Designing a nanobody against a DUF2059 domain-containing protein

The target is a DUF2059 domain-containing protein from Candidatus Falkowbacteria.

Target sequence: MAQPAAVQTIAAKIMAAVGSEHLPAEAKELIQENLEAQILRRLGLIIIEHLDEEGLKAYEQLTAGGALPTAGEMQSFLEAYLPDYEEKVKAGMGEFMKEVAEIIQKSHAKS

Starting nanobody, numbered sequentially along the chain: EVQLVESGGGLVQAGGSLRLSCVASGIIIGSRDFAWYRQPPGNERDWVATISPSRAVYADSVKGRFTVSRDNAKNTLYLQMNSLEPEDTATYYCWDIDSLIWGQGTLVTVSS

Predicted structure:
Amino acid sequence: MAQPAAVQTIAAKIMAAVGSEHLPAEAKELIQENLEAQILRRLGLIIIEHLDEEGLKAYEQLTAGGALPTAGEMQSFLEAYLPDYEEKVKAGMGEFMKEVAEIIQKSHAKS
Amino acid sequence: EVQLVESGGGLVQAGGSLRLSCVASGIIIGSRDFAWYRQPPGNERDWVATISPSRAVYADSVKGRFTVSRDNAKNTLYLQMNSLEPEDTATYYCWDIDSLIWGQGTLVTVSS
Repeated sequence: MAQPAAVQTIAAKIMAAVGSEHLPAEAKELIQENLEAQILRRLGLIIIEHLDEEGLKAYEQLTAGGALPTAGEMQSFLEAYLPDYEEKVKAGMGEFMKEVAEIIQKSHAKS
Repeated sequence: EVQLVESGGGLVQAGGSLRLSCVASGIIIGSRDFAWYRQPPGNERDWVATISPSRAVYADSVKGRFTVSRDNAKNTLYLQMNSLEPEDTATYYCWDIDSLIWGQGTLVTVSS
């Protein structure tokens, strides 16, 4: 099951890594919303990478209106078309977090 | 490849003004979220302001004195700093939230 709490936790970790942990609520909310959107987009790419042709067709229909599917819709889809998604997502998010850490490290090393 | 270059820092007397620039390359700034941070000597980076396409938010310590803006034609973000105080002395950084890339910083020194 895609977890909104997991996305929020990952975004909070990135925010802490960039030194934004102690912001006023409005600023924190704006930055966290941006980071959560990036994480959700990356999750979508991880899923797409592992779908076969039938899964891709189903995914296109699930997203045809341009709106994000609900958590329940996404869960049902993943169970049908990518039943090992938890393993794939964990591995792909691990790679994503390594990329994020490298970007942050390079920026600080230059300052 | 995203690159941000800050400029416009320098030495200014208390009460003075400076305008910092952050020139972006490798991206188009128009729909992206950015932030300004500053690092006082010997201290950690402090948040100054965040700008999105729809709004800007400021730290209480700079509200009313600092204004963020963008010029899409020049692909540049600005930080207008008025009524500067010695506590504003810091290296100022811009941050592209969408790519997580920081600029190299520009030093502002406010003398009393």

Every structure and outcome here is a computed prediction about the binding interface, and none is measured.

1. How does a nanobody with tryptophan in place of Ser52, tyrosine in place of Arg55 and asparagine in place of Ile97 fare against the starting design? It is predicted to fare far worse, with no reliable pose. Originally, Ser52 and Arg55 in CDR2 rest against target Leu30, Arg55 forms a salt bridge with target Glu26, and Ile97 in CDR3 packs against target Ile31 and Asn34. Added bulk, lost charge or new polarity could each be responsible.

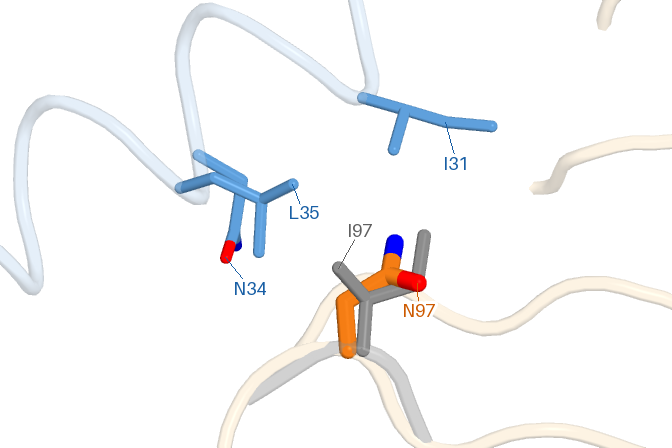
Asparagine in place of Ile97, laid onto the earlier pose near target Ile31, Asn34 and Leu35, with the old side chain gray, the new one orange and target residues blue. Dashes in these pictures mark polar contacts in a single prediction; the description keeps to bonds found in a majority of the models.

2. Does phenylalanine in place of Asp33 bring about stronger binding than the running best, still the starting design? No, predicted binding weakens greatly, and no dependable pose emerges. Asp33, in CDR1, nestles against target Asn34 and hydrogen-bonds to it. A phenyl ring cannot make that bond and may be too large for the space.

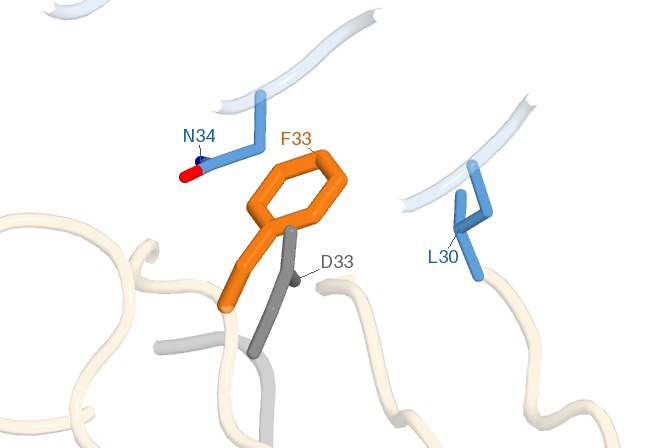
Phenylalanine in place of Asp33, beside target Leu30 and Asn34.

3. With valine in place of Ser52, leucine in place of Ile97 and glutamate in place of Asp98, does the nanobody retain less affinity than the running best? Yes, it is predicted to retain far less, and its placement is uncertain. Ser52 and Ile97 lie against the target's Leu30 to Asn34 stretch, and Asp98 in CDR3 hydrogen-bonds to target Asn34. The changes are chemically modest, so shape may matter here, though none can be singled out.

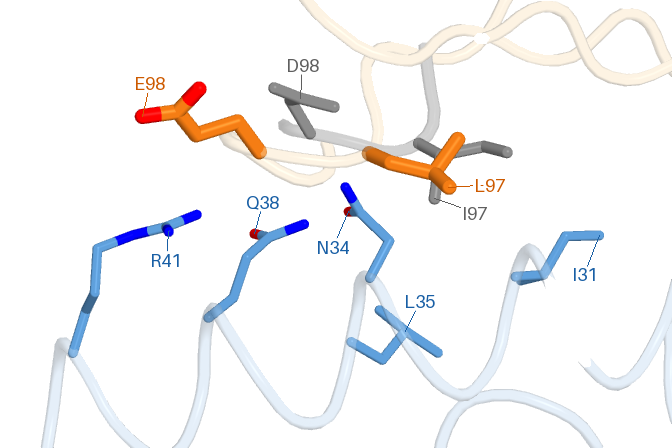
Leucine in place of Ile97 and glutamate in place of Asp98, near target Ile31, Asn34, Gln38 and Arg41.

4. Is a design with alanine in place of Thr50, leucine in place of Ile97 and phenylalanine in place of Ile101 a poorer binder than the running best? Yes, a far poorer one by prediction, with no credible pose. Thr50 in CDR2 packs against target Leu30, which alanine may not reach, while Ile101 in CDR3 only grazes target Ile103. Leucine at 97 recurs from the previous design, making it a suspect, but it is never tested alone.

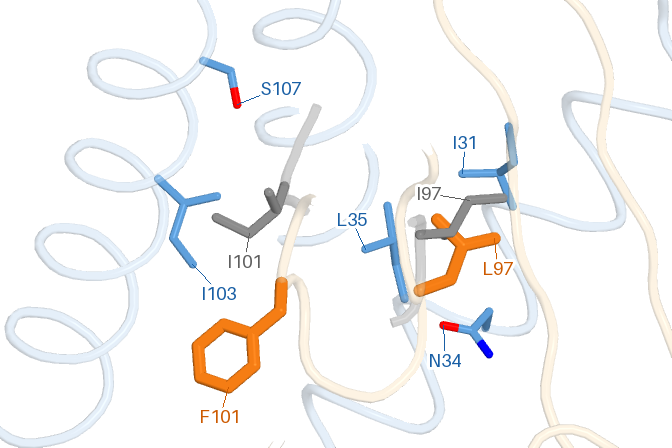
Leucine in place of Ile97 and phenylalanine in place of Ile101, near target Ile31, Asn34, Ile103 and Ser107.

5. How does histidine in place of Arg32 fare against the running best? It is predicted to fare better, and this design becomes the running best. Neither side chain at this CDR1 position keeps steady contact with the target. The nanobody's framework Arg45 gains a hydrogen bond to target His108, but the contacts do not explain how the change leads there.

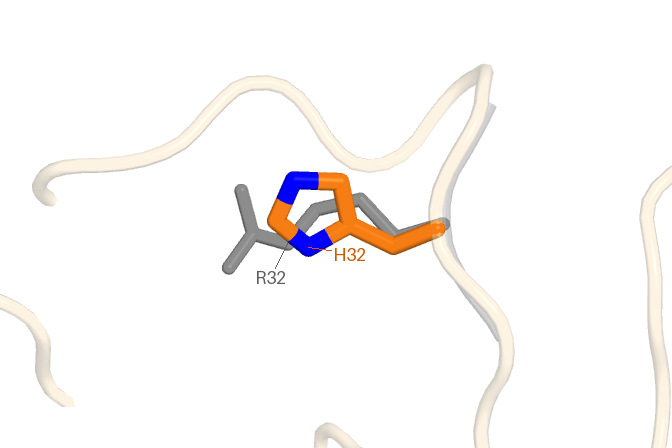
Histidine in place of Arg32, with no target residue close enough to draw.

6. Do asparagine in place of Ser52, leucine in place of Pro53 and valine in place of Ile97 bring about stronger binding than the running best? Yes, stronger binding is predicted, and all three are carried forward. In CDR2, position 52 only brushes target Leu30 before and after, and position 53 has no lasting contact. Val97 loses the packing against target Ile31 but still rests on target Asn34 and keeps the backbone hydrogen bond to target Gln38. Valine preserves isoleucine's branching near the backbone, which may suit this site, but the contacts neither explain the gain nor assign the credit.

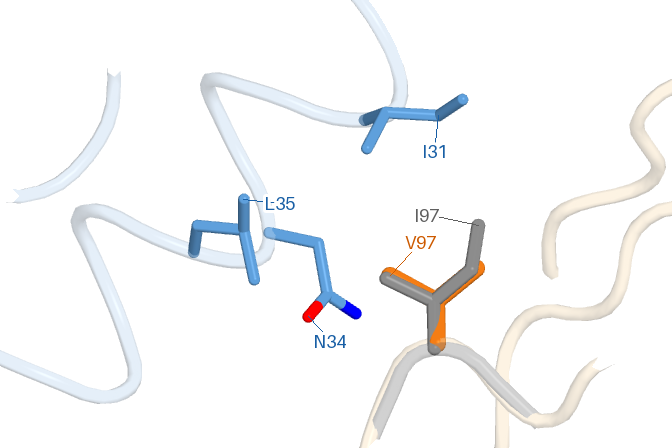
Valine in place of Ile97, near target Ile31, Asn34 and Leu35.

7. Does the design with methionine in place of Arg55 retain less affinity than the running best? Yes, it is expected to retain less. Arg55 packs against target Glu26 and Leu30 and forms a salt bridge with the glutamate, whereas methionine hardly reaches Glu26. A long but uncharged side chain apparently cannot replace arginine's combination of packing and charge.

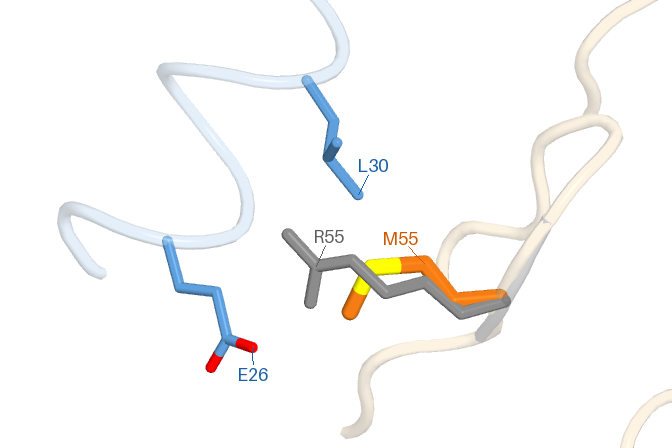
Methionine in place of Arg55, beside target Glu26 and Leu30.

8. Is the design with phenylalanine in place of Leu100 a poorer binder than the running best? No, it is a better binder in the prediction, and becomes the running best. In CDR3, Leu100 packs only against the target's Val100, while the ring also reaches target Ile14, Val18, Leu35 and Ile103. Filling this hydrophobic pocket between helices seems to outweigh the packing lost by nanobody Trp95 on target Ile31 and nanobody Trp102 on target Ser107.

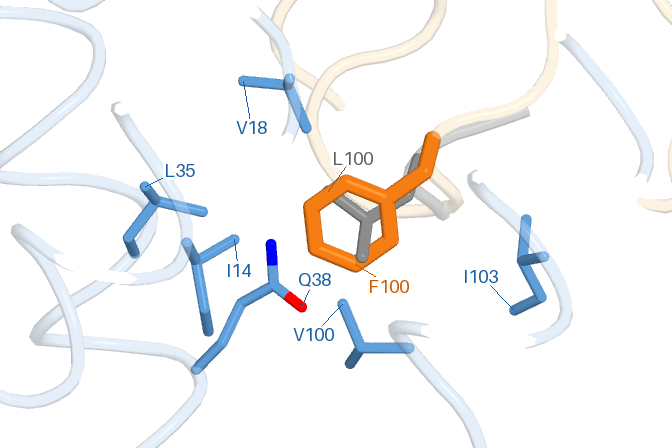
Phenylalanine in place of Leu100, among target Ile14, Val18, Leu35, Val100 and Ile103.

9. How does leucine in place of Asn52 fare against the running best? It is predicted to fare far worse, leaving no trustworthy pose. Asn52 makes only glancing contact with target Leu30, so lost contacts explain little. Tryptophan and valine here also belong to designs that fare badly, suggesting that this position needs a small polar side chain, perhaps to shape CDR2.

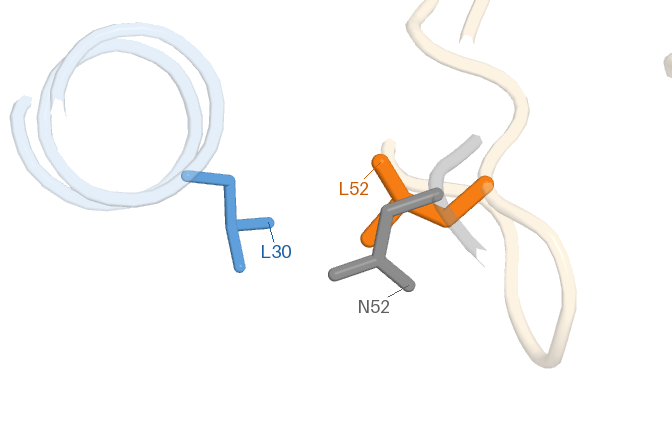
Leucine in place of Asn52, beside target Leu30.

10. Does phenylalanine in place of Ile101, with no other change, bring about stronger binding than the running best? No, predicted binding weakens. The ring packs against target Ile103, which isoleucine only skims. Nanobody Trp95 regains target Ile31, and nanobody Trp102 gains contacts with target Val18 and Ser107, but nanobody Asp98 loses its backbone hydrogen bond to target Gln38. The extra packing may come at the price of shifting CDR3.

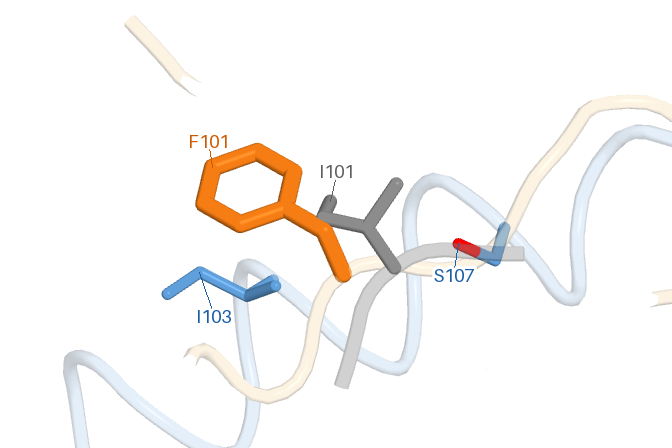
Phenylalanine in place of Ile101, near target Ile103 and Ser107.

11. Does the design with threonine in place of Asp98 retain less affinity than the running best? Yes, it is predicted to retain less. Threonine keeps the hydrogen bonds to target Asn34 and, through the backbone, Gln38, but cannot form aspartate's salt bridge with target Arg41. Nanobody Val97 also loses its backbone bond to Gln38. These losses seem to outweigh a new salt bridge from nanobody Arg55 to target Glu29 and added packing on target Ile31 and Ile103.

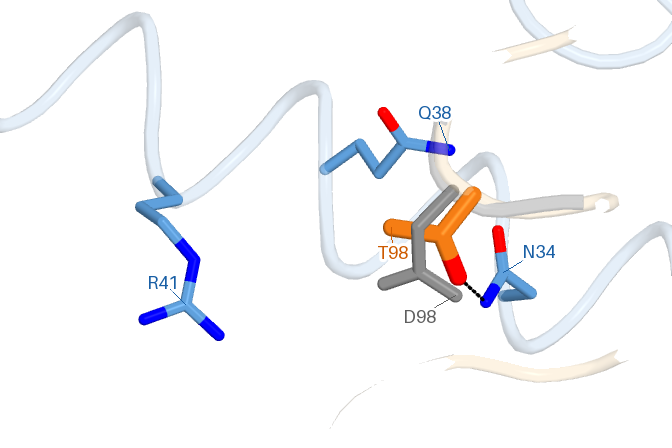
Threonine in place of Asp98, near target Asn34, Gln38 and Arg41.

12. Is the design with glycine in place of Phe100 a poorer binder than the running best? Yes, far poorer as modelled, and it finds no convincing pose. Glycine has no side chain to fill the pocket around target Ile14, Val18 and Leu35, and it may also loosen CDR3.

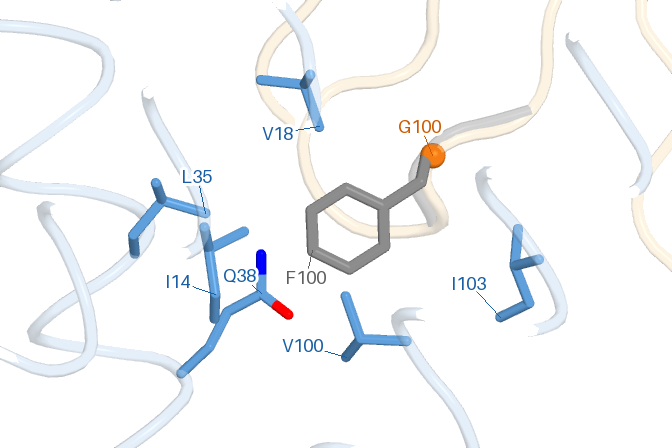
Glycine in place of Phe100, laid onto the earlier pose among target Ile14, Val18, Leu35, Val100 and Ile103.

13. How does a design with serine in place of Asp33, tryptophan in place of Thr50 and methionine in place of Phe100 fare against the running best? It is predicted to fare far worse and cannot be placed reliably. Serine may fall short of target Asn34, tryptophan may crowd target Leu30, and flexible methionine may fill the pocket less well than a ring. Their effects cannot be separated.

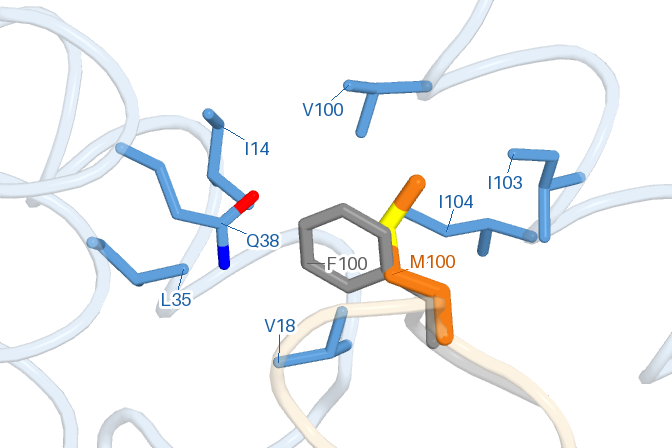
Methionine in place of Phe100, laid onto the earlier pose among target Ile14, Val18, Leu35, Val100 and Ile103.

14. Do asparagine in place of Asp33, phenylalanine in place of Ser99 and valine in place of Ile101 bring about stronger binding than the running best? No, predicted binding weakens sharply, with no settled pose. Ser99 and Ile101 in CDR3 have only slight contact with target Ile103. Asparagine could still hydrogen-bond to target Asn34, so the lost charge at 33 or the new bulk at 99 may matter, though neither is isolated.

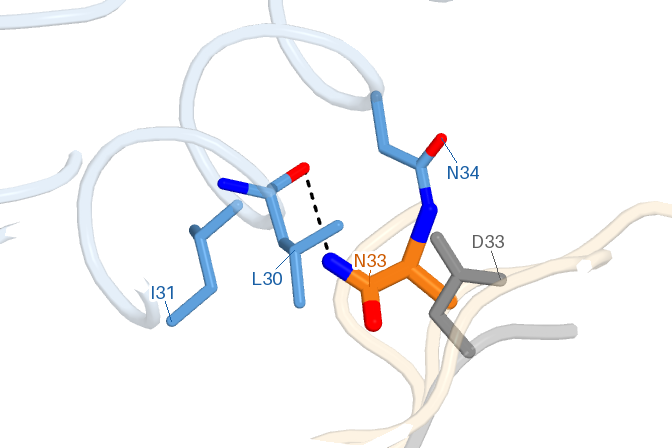
Asparagine in place of Asp33, near target Leu30, Ile31 and Asn34.

15. With serine in place of Trp95, histidine in place of Val97 and serine in place of Asp98, does the nanobody retain less affinity than the running best? Yes, far less is predicted, and the pose is unresolved. These CDR3 changes remove the ring that lies against target Val18, enlarge the side chain at target Asn34 and drop the charge paired with target Arg41. Any of them could contribute.

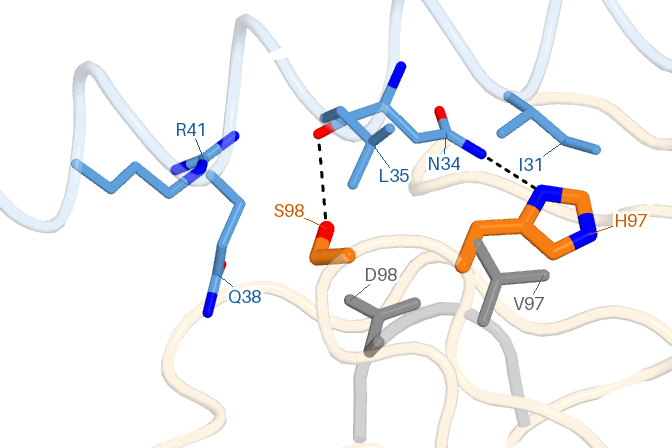
Histidine in place of Val97 and serine in place of Asp98, near target Asn34, Gln38 and Arg41.

16. Is the design with glutamine in place of Phe100 a poorer binder than the running best? Yes, a much poorer predicted binder, with no secure pose. Glutamine has length, but its polar amide would face the hydrocarbon side chains that surround the ring. The pocket appears to need hydrophobic character as well as size.

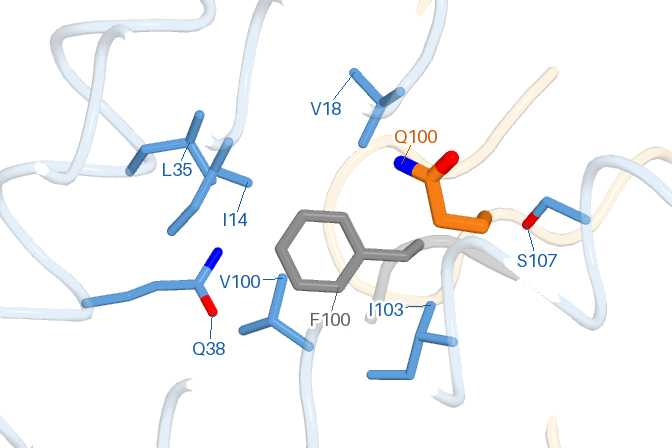
Glutamine in place of Phe100, among target Ile14, Val18, Leu35, Val100 and Ile103.

17. How does a design with methionine in place of Val57, methionine in place of Ser99 and leucine in place of Phe100 fare against the running best? It is predicted to fare far worse, without a reliable pose. Val57 in CDR2 packs against target Glu26, Ala27 and Leu30, where methionine may be too long, and Ser99 just brushes target Ile103. Leucine fills less of the pocket, but earlier designs hold a pose with it, so the methionines probably share the blame.

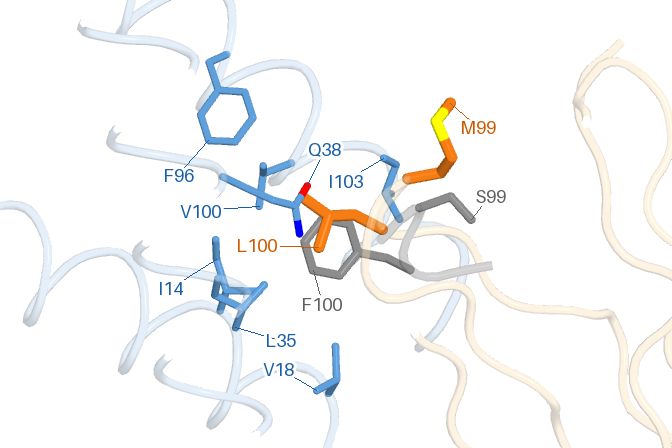
Leucine in place of Phe100 and methionine in place of Ser99, near target Ile14, Val18, Leu35, Val100 and Ile103.

The overall best is design 8, which carries His32, Asn52, Leu53, Val97 and Phe100. It is predicted to bind far better than the starting nanobody, with moderate confidence in its interface.

Final sequence: EVQLVESGGGLVQAGGSLRLSCVASGIIIGSHDFAWYRQPPGNERDWVATINLSRAVYADSVKGRFTVSRDNAKNTLYLQMNSLEPEDTATYYCWDVDSFIWGQGTLVTVSS

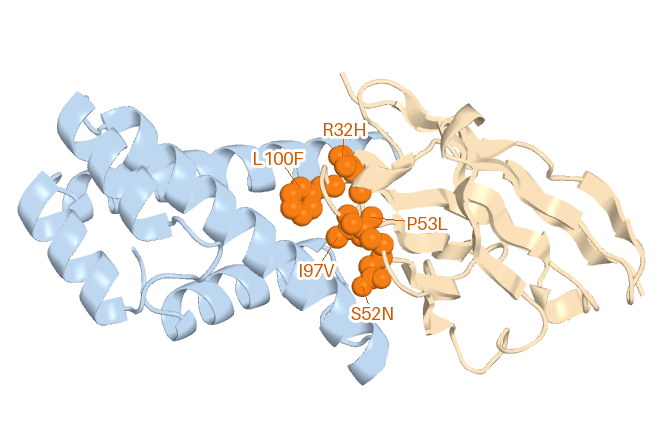
The final complex, with the target pale blue, the nanobody pale orange and side chains that differ from the start as orange spheres.

What does this target want from a binder? The predictions favor a large hydrophobic ring at nanobody position 100, filling the pocket of target Ile14, Val18, Leu35, Val100 and Ile103. They favor complementary charges, with nanobody Arg55 at target Glu26 and nanobody Asp98 at target Arg41. They also favor nanobody Asp33 hydrogen-bonded to target Asn34, and a compact branched residue at 97, with the backbone at 97 and 98 bonded to target Gln38. Histidine is preferred to arginine at 32, for unclear reasons.

The nanobody's Thr50 and Val57 against target Leu30, Trp95 against target Val18, and framework Tyr37 and Trp47 against target Ser20 to Ala27 complete the modelled interface, though none is tested alone. The predictions argue against glycine or a polar residue at 100, against losing the charge at 55 or 98, against a hydrophobic residue at 52, and against phenylalanine at 33 or 101.